The target was the archaeal flavin prenyltransferase UbiX.

Target sequence: MGEVVIAITGASGAIYGKRLLEVLNEMSIATRLVVTESGELTLKHECNMTKEELSEMTNSTLEDQSNVGGKSASGSSKIDAVVICPCSGTTIGKLAAGIGDNLVTRSAIVAMKERRKLIIVPREAPYATIHLENMAKLSSMDTIVIPASPGFYNHPKSIDDLVDFVIARILDHIGYEHSIGKRWTGEEIN

Starting minibinder sequence: GDKEIAKRFSKVAKTIASKKEPSKKELEEAKKELKEIVKEAFKAKNKEEFDMLLTYSYVIIADIEKGEKKQTKEHLKYLYEDAAGVEAKLAAQ

Co-folded model of the target and the binder:
């Protein structure tokens, strides 16, 4: 009966967050949406949407990223998972340092403390060693790291095919049964 | 070359991901191989092709060091799937 918090930060890949919300709504899973200031720009630029439009379209409860006392960050709220999708390098760094200075980072830190599932979806992880080390640190603290696939290298038939590849991995880790996406196993290579 | 690097990622991932219960020794061997492949991937001419494989490799290495067998297998499965995709892309060039 718990809710899933979906956070959209400024990394490229706002469509992953949008699609995740769409799928969860179709599954009748209650969600809370938190979008950072930079995430609003990316959502507008890449998906031509405001956070209010996305919230309405997906029946998500929108919370302001500045409201660190919001239900998304409440230890007493029934929150099953926090998914940061996409997750910027800045947000990864804040979490690795224990900084909870907005509702996204606060919700994630509360998830760690309450042992809720915390899933981050980095988009095109930079080669910078510090970002890789931060992700490894978070993984060692039971954060589930699912990078957004580079997606377009397999000649996809649609953008949805690529996006659903990542969404399926996220849903598997939240633990919901689904039929989203077809997995490419690589059995026919070599 | 880049094709060989992609093949090494997929091989190490497939070897462990296909096992029902990998031993601690097998996981340590995979960790050592992943560390070597990571060094080669940073030298690759098209290293951006390996961004996701590098990410999973760092996470897998941390998982193995922590002793997280279930999480390690999940991430190795993803590494294999993504590495196979990179192999296919490079073969099509």
């Amino acid at each position: 009966m718990g809710e899933v918090v979906i956070a959209i930060t400024g990394a490229s890949g706002a469509i992953y967050g949008k699609r995740l919300l769409e799928v969860l709504n179709e599954m009748s899973i209650a969600t809370r949406l938190v979008v950072t200031e930079s995430g609003e720009l990316t959502l507008k630029h890449e998906c031509n949407m405001t956070k209010e439009e996305l919230s309405e379209m997906t029946n998500s409860t929108l919370e302001d990223q500045s409201n660190v006392g919001g239900k998304s960050a409440s230890g007493s709220s029934k929150i099953d998972a926090v998914v940061i999708c996409p997750c910027s390098g800045t947000t990864i760094g804040k979490l690795a340092a224990g900084i909870g200075d907005n509702l996204v980072t606060r919700s994630a830190i509360v998830a760690m403390k309450e042992r809720r599932k915390l899933i981050i979806v980095p988009r095109e992880a930079p080669y910078a060693t510090i970002h890789l080390e931060n992700m490894a640190k978070l993984s060692s603290m039971d954060t589930i790291v699912i990078p957004a696939s580079p997606g377009f290298y397999n000649h996809p038939k649609s953008i949805d095919d690529l996006v659903d590849f990542v969404i399926a991995r996220i849903l598997d880790h939240i633990g919901y049964e689904h039929s989203i996406g077809k997995r490419w196993t690589g059995e026919e290579i070599n | 070359g880049d094709k060989e690097i992609a093949k090494r990622f997929s091989k190490v991932a497939k070897t462990i991901a296909s096992k029902k219960e990998p031993s601690k020794k097998e996981l340590e061997e995979a960790k050592k191989e992943l560390k070597e492949i990571v060094k080669e991937a940073f030298k690759a001419k098209n290293k951006e092709e390996f961004d996701m494989l590098l990410t999973y490799s760092y996470v897998i290495i941390a998982d193995i060091e922590k002793g997280e067998k279930k999480q390690t297998k999940e991430h190795l499965k993803y590494l294999y799937e993504d590495a196979a995709g990179v192999e296919a892309k490079l073969a099509a060039q």

All structures and outcomes described here are computed predictions, and none has been tested experimentally.

The first candidate carried Y78->R in helix 4 of the binder, and predicted binding was reduced relative to the starting design. The swap replaced an aromatic ring with a flexible, positively charged side chain. Neither version could be placed reliably on the target, so contacts could not explain the difference. Y78 was retained.

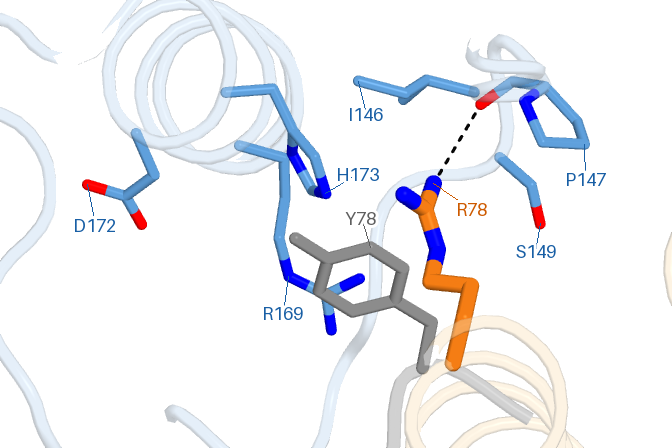
The binder swap Y78->R, with the old side chain in gray, the new one in orange and target residues, including I146, R169 and H173, in blue. Each close-up shows one of several predicted models, with close polar atoms joined by dashes; the discussion ignores those that don't recur across predictions.

G85->A, also in helix 4, was predicted to diminish binding compared with the starting design. Alanine generally suits a helix better than glycine does, but no benefit was evident here. The binder's position remained uncertain with either residue, leaving the cause open, and the swap was dropped.

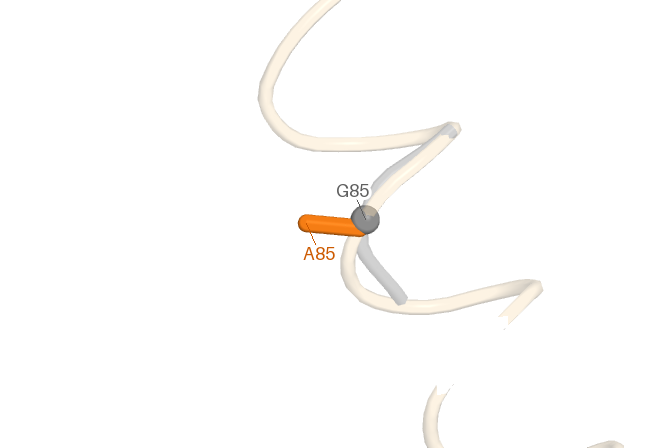
The binder swap G85->A, with the old binder laid onto the new pose and no target residue near enough to be drawn.

With T55->V in helix 3, predicted binding was greatly improved. Whereas the starting design had lacked a well-defined binding mode, the new valine sat against Y127, L132, M135 and P147 of the target. Threonine and valine are almost the same shape, but valine has a methyl group where threonine has a hydroxyl. This largely nonpolar patch probably favored a side chain that could be buried without stripping water from a polar group. The candidate became the best design so far.

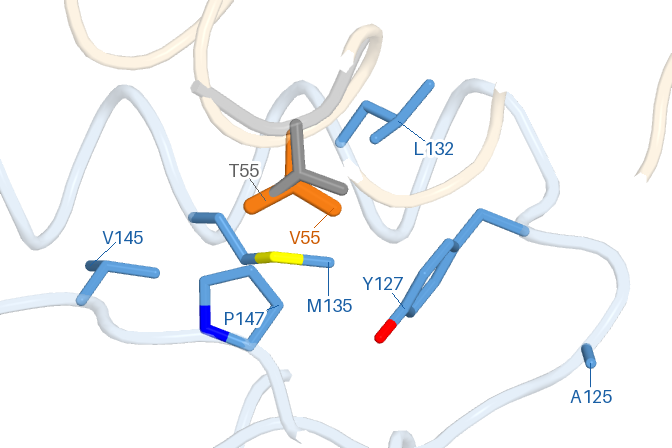
The binder swap T55->V, shown with target residues including Y127, L132, M135 and P147.

Applied to that design, E81->D in helix 4 sharply reduced predicted binding. The glutamate had formed a salt bridge with target R169 and rested against target Y153 and W184. Aspartate only grazed Y153 and R169, and binder Y80 also lost its contact with target W184. Since the charge was the same, the likely problem was reach: one methylene shorter, aspartate offered neither a good ion pair nor useful nonpolar contact. E81 stayed.

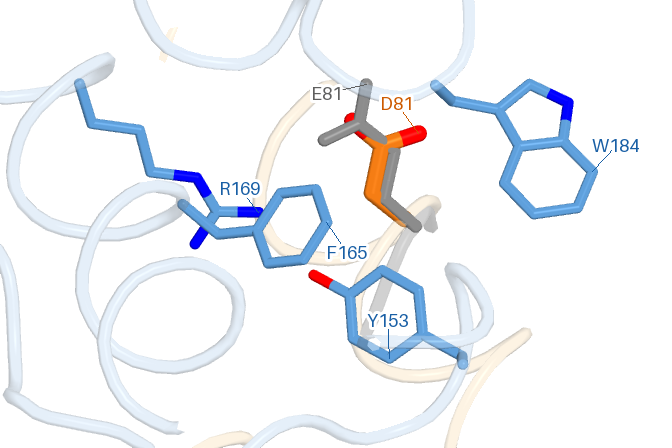
The binder swap E81->D, shown with target Y153, F165, R169 and W184.

The next candidate, V59->F in helix 3, was predicted to diminish binding severely. Valine had fitted against S139 and V145 of the target, and with phenylalanine the binder no longer had a dependable placement. The ring may have been too large for the space between the two proteins, although there were no reliable new contacts to confirm this. Valine was kept.

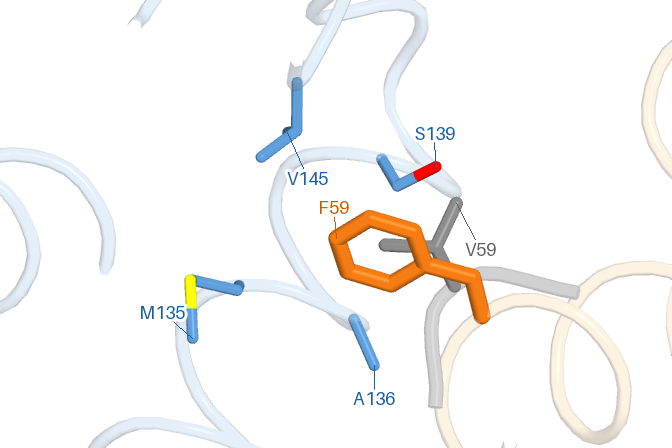
The binder swap V59->F, shown with target M135, A136, S139 and V145.

M52->V, near the start of helix 3, improved predicted binding. Valine touched the same target residues as methionine had, P147 and S149, while binder E81 lost its contact with target Y153. The contacts therefore did not account for the gain. One possibility is that a compact side chain covered the same surface while giving up less conformational freedom. The swap joined V55 in the best design so far.

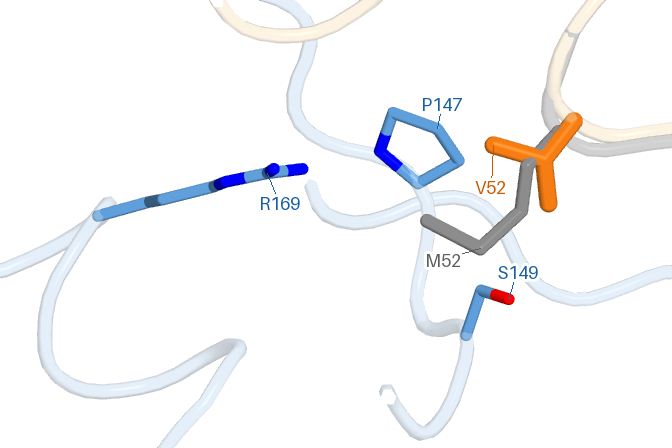
The binder swap M52->V, shown with target P147, S149 and R169.

A charge reversal in the loop between binder helices 3 and 4, E68->K, was predicted to boost binding. The glutamate had lain close to another negative charge, target D142. Lysine instead formed a salt bridge with D142 and leaned on target S140. Nearby, binder Q71 gained a contact with target I144, while binder K66 gave up its own salt bridge to D142 and its hydrogen bond to the S140 backbone. Because one lysine effectively took over from another, relief of charge repulsion may have mattered more than the new ion pair. K68 was carried forward.

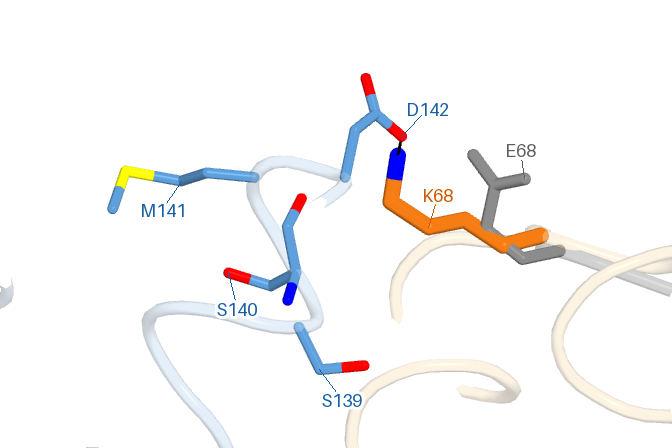
The binder swap E68->K, shown with target S139, S140, M141 and D142.

When Y58->L was made in helix 3, predicted binding was greatly reduced. The tyrosine had stretched across L132, E133 and A136 on a target helix, and leucine reached only L132. Binder L54 also lost contact with target L132, and binder K68 with target S140, although binder E81 regained its contact with target Y153. Hydrophobic character alone was apparently insufficient at this position, where the long, flat ring covered more of the helix surface. The swap was discarded.

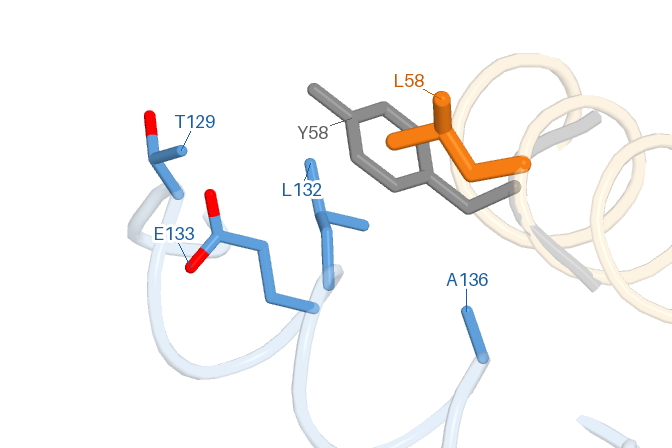
The binder swap Y58->L, shown with target T129, L132, E133 and A136.

K77->E in helix 4 left predicted binding essentially unchanged. The lysine had been near the positive charge of target R183, and glutamate removed that pairing without forming any lasting contact of its own. The repulsion had probably been weak, as is common between flexible side chains that can move apart in water. The best design so far kept K77.

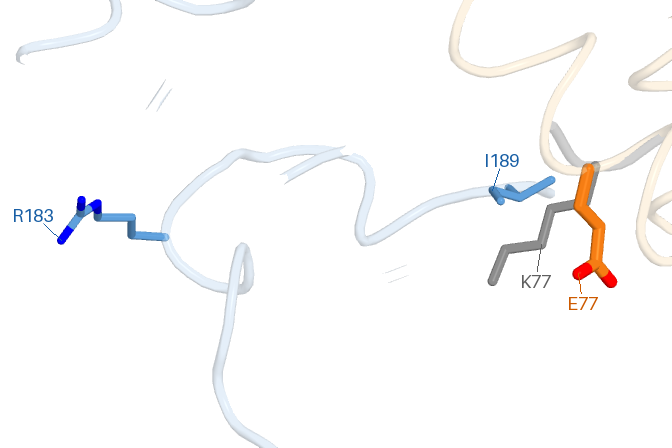
The binder swap K77->E, shown with target R183 and I189.

Another helix 4 candidate, E81->R, was predicted to diminish binding. The glutamate's salt bridge to target R169 and its contact with target W184 gave way to only marginal contact with both. Binder D51 also lost its contact with target P126. Arginine brought a positive charge toward a positive target residue, which plausibly kept it from settling against this surface. It was not adopted.

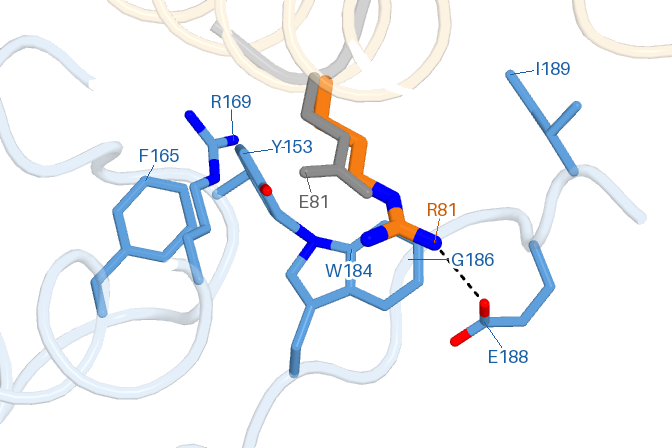
The binder swap E81->R, shown with target residues including Y153, F165, R169 and W184.

For A62->N in helix 3, predicted binding was reduced. Alanine had sat against target A136, and asparagine kept that contact while adding a hydrogen bond to the A136 backbone, so the contacts alone did not explain the decline. The bond may not have repaid the cost of fitting a larger, polar group into a close approach between helices. Alanine remained.

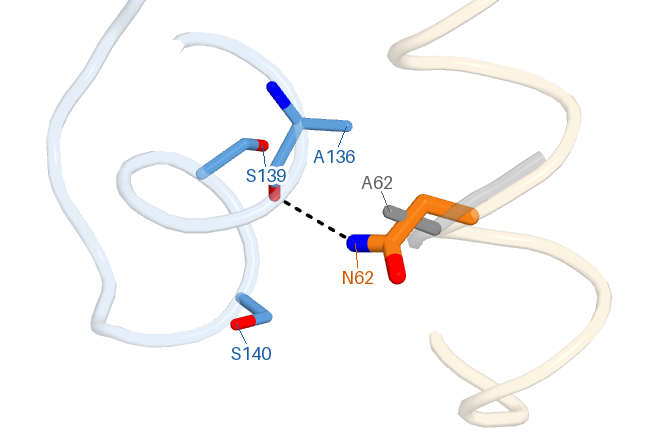
The binder swap A62->N, shown with target A136, S139 and S140.

The swap H75->Y in helix 4 was predicted to boost binding. Both residues made a hydrogen bond to the backbone of target V145, and the differences appeared around them. Binder Y78 gained a contact with target I146. Binder K68 lost its contact with target S140 but formed a hydrogen bond to the backbone of target S139, as binder Q71 lost its hydrogen bonds to that serine. The longer tyrosine may have preserved the backbone bond while seating helix 4 more favorably along the target strand. This candidate became the best design so far.

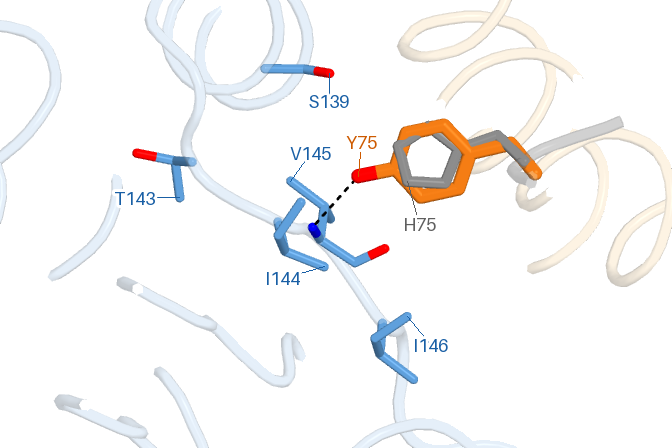
The binder swap H75->Y, shown with target residues including S139, I144, V145 and I146.

In that design, E81->I made no appreciable difference to predicted binding. The salt bridge to target R169 disappeared, but isoleucine nestled among the target's aromatic Y153, F165 and W184, and binder K68 made additional contact with target D142. Nonpolar packing seemed to compensate for the lost ion pair, something the charged aspartate and arginine had not achieved in earlier backgrounds. With no clear gain, E81 was retained.

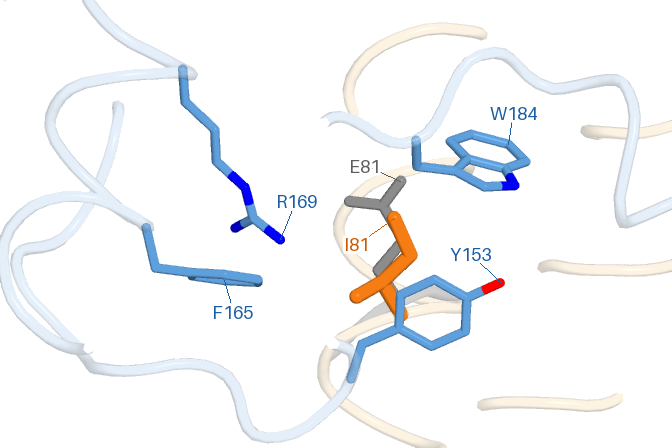
The binder swap E81->I, shown with target Y153, F165, R169 and W184.

The candidate with K14->T in helix 1 had about the same predicted binding as the best design so far. Neither lysine nor threonine engaged the target consistently, which suggested that the position contributed little to the interface. The swap was not carried forward.

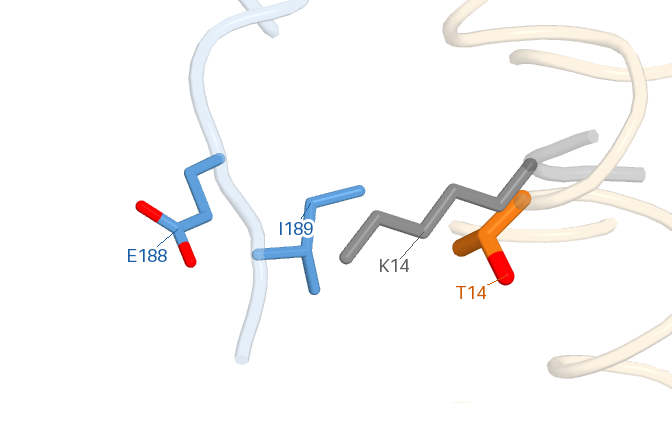
The binder swap K14->T, shown with target E188 and I189.

After E81->T in helix 4, predicted binding was effectively unchanged. Threonine traded the salt bridge with target R169 for a contact with target F165. Although short like aspartate, it is uncharged and has a methyl group, which may explain why it was tolerated beside an aromatic ring. The ion pair thus appeared replaceable when some packing took its place. The glutamate stayed in the design.

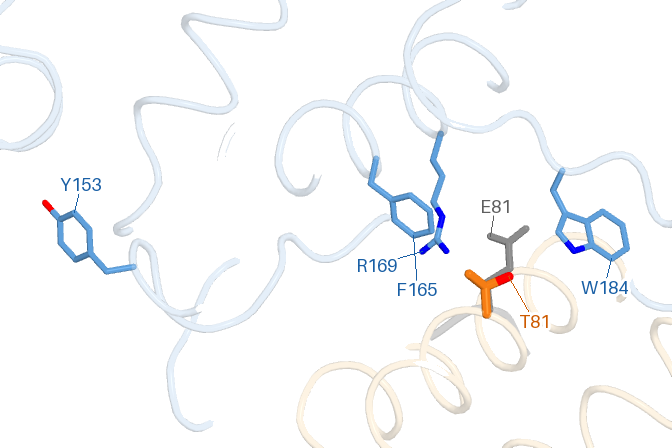
The binder swap E81->T, shown with target Y153, F165, R169 and W184.

F42->Y in helix 2 neither improved nor reduced predicted binding noticeably. Phenylalanine had lain against target L132, whereas tyrosine made a hydrogen bond to target T129. The nonpolar contact and the polar one were apparently of similar value, and F42 was kept.

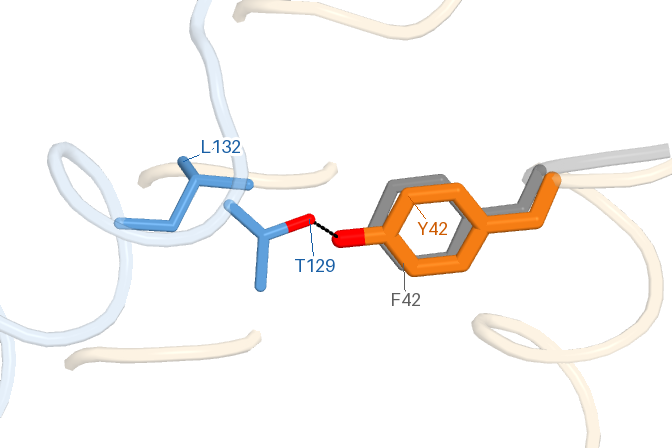
The binder swap F42->Y, shown with target T129 and L132.

The best design overall combined M52->V, T55->V, E68->K and H75->Y. Its predicted binding was greatly improved over that of the starting design, and its interface was modelled with confidence.

Final minibinder sequence: GDKEIAKRFSKVAKTIASKKEPSKKELEEAKKELKEIVKEAFKAKNKEEFDVLLVYSYVIIADIEKGKKKQTKEYLKYLYEDAAGVEAKLAAQ

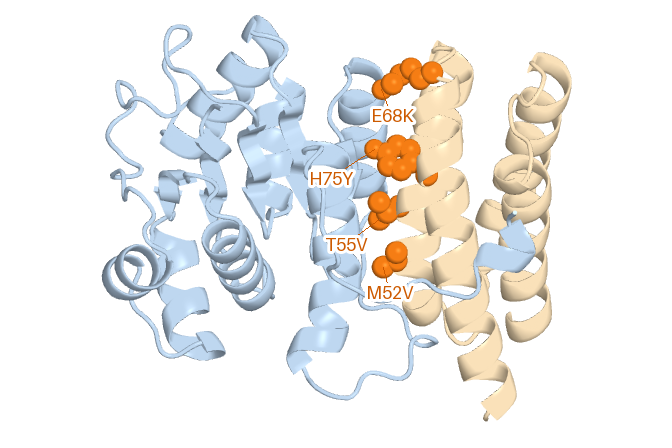
The whole final complex, with the target in pale blue, the binder in pale orange and the side chains that differ from the start as orange spheres.

Taken together, the predictions favored a binder whose helix 3 presents closely fitting nonpolar side chains to the target surface around Y127, L132, M135, A136, V145 and P147. Valine at binder position 55 made the largest improvement. Around it, the preferred residues were compact valines at 52 and 59, a small alanine at 62 and a broad tyrosine ring at 58. Binder F42 and L54 added contacts with target L132.

Beyond this patch, the predictions favored a lysine at binder position 68 opposite target D142, a tyrosine at 75 bonded to the backbone of target V145, and a tyrosine at 78, which lay against target I146, R169 and H173 in the final model. Target R169 was also held by a hydrogen bond from binder Y56 and salt bridges from binder E81 and D82. Of these three positions only 81 was varied, and it accepted either a glutamate that reached R169 or an isoleucine or threonine that met the neighboring aromatic surface. The choices to avoid, according to the predictions, were a polar threonine at binder position 55, a bulky ring at 59, leucine in place of the ring at 58, asparagine at 62, a negative charge at 68, and aspartate or arginine at 81.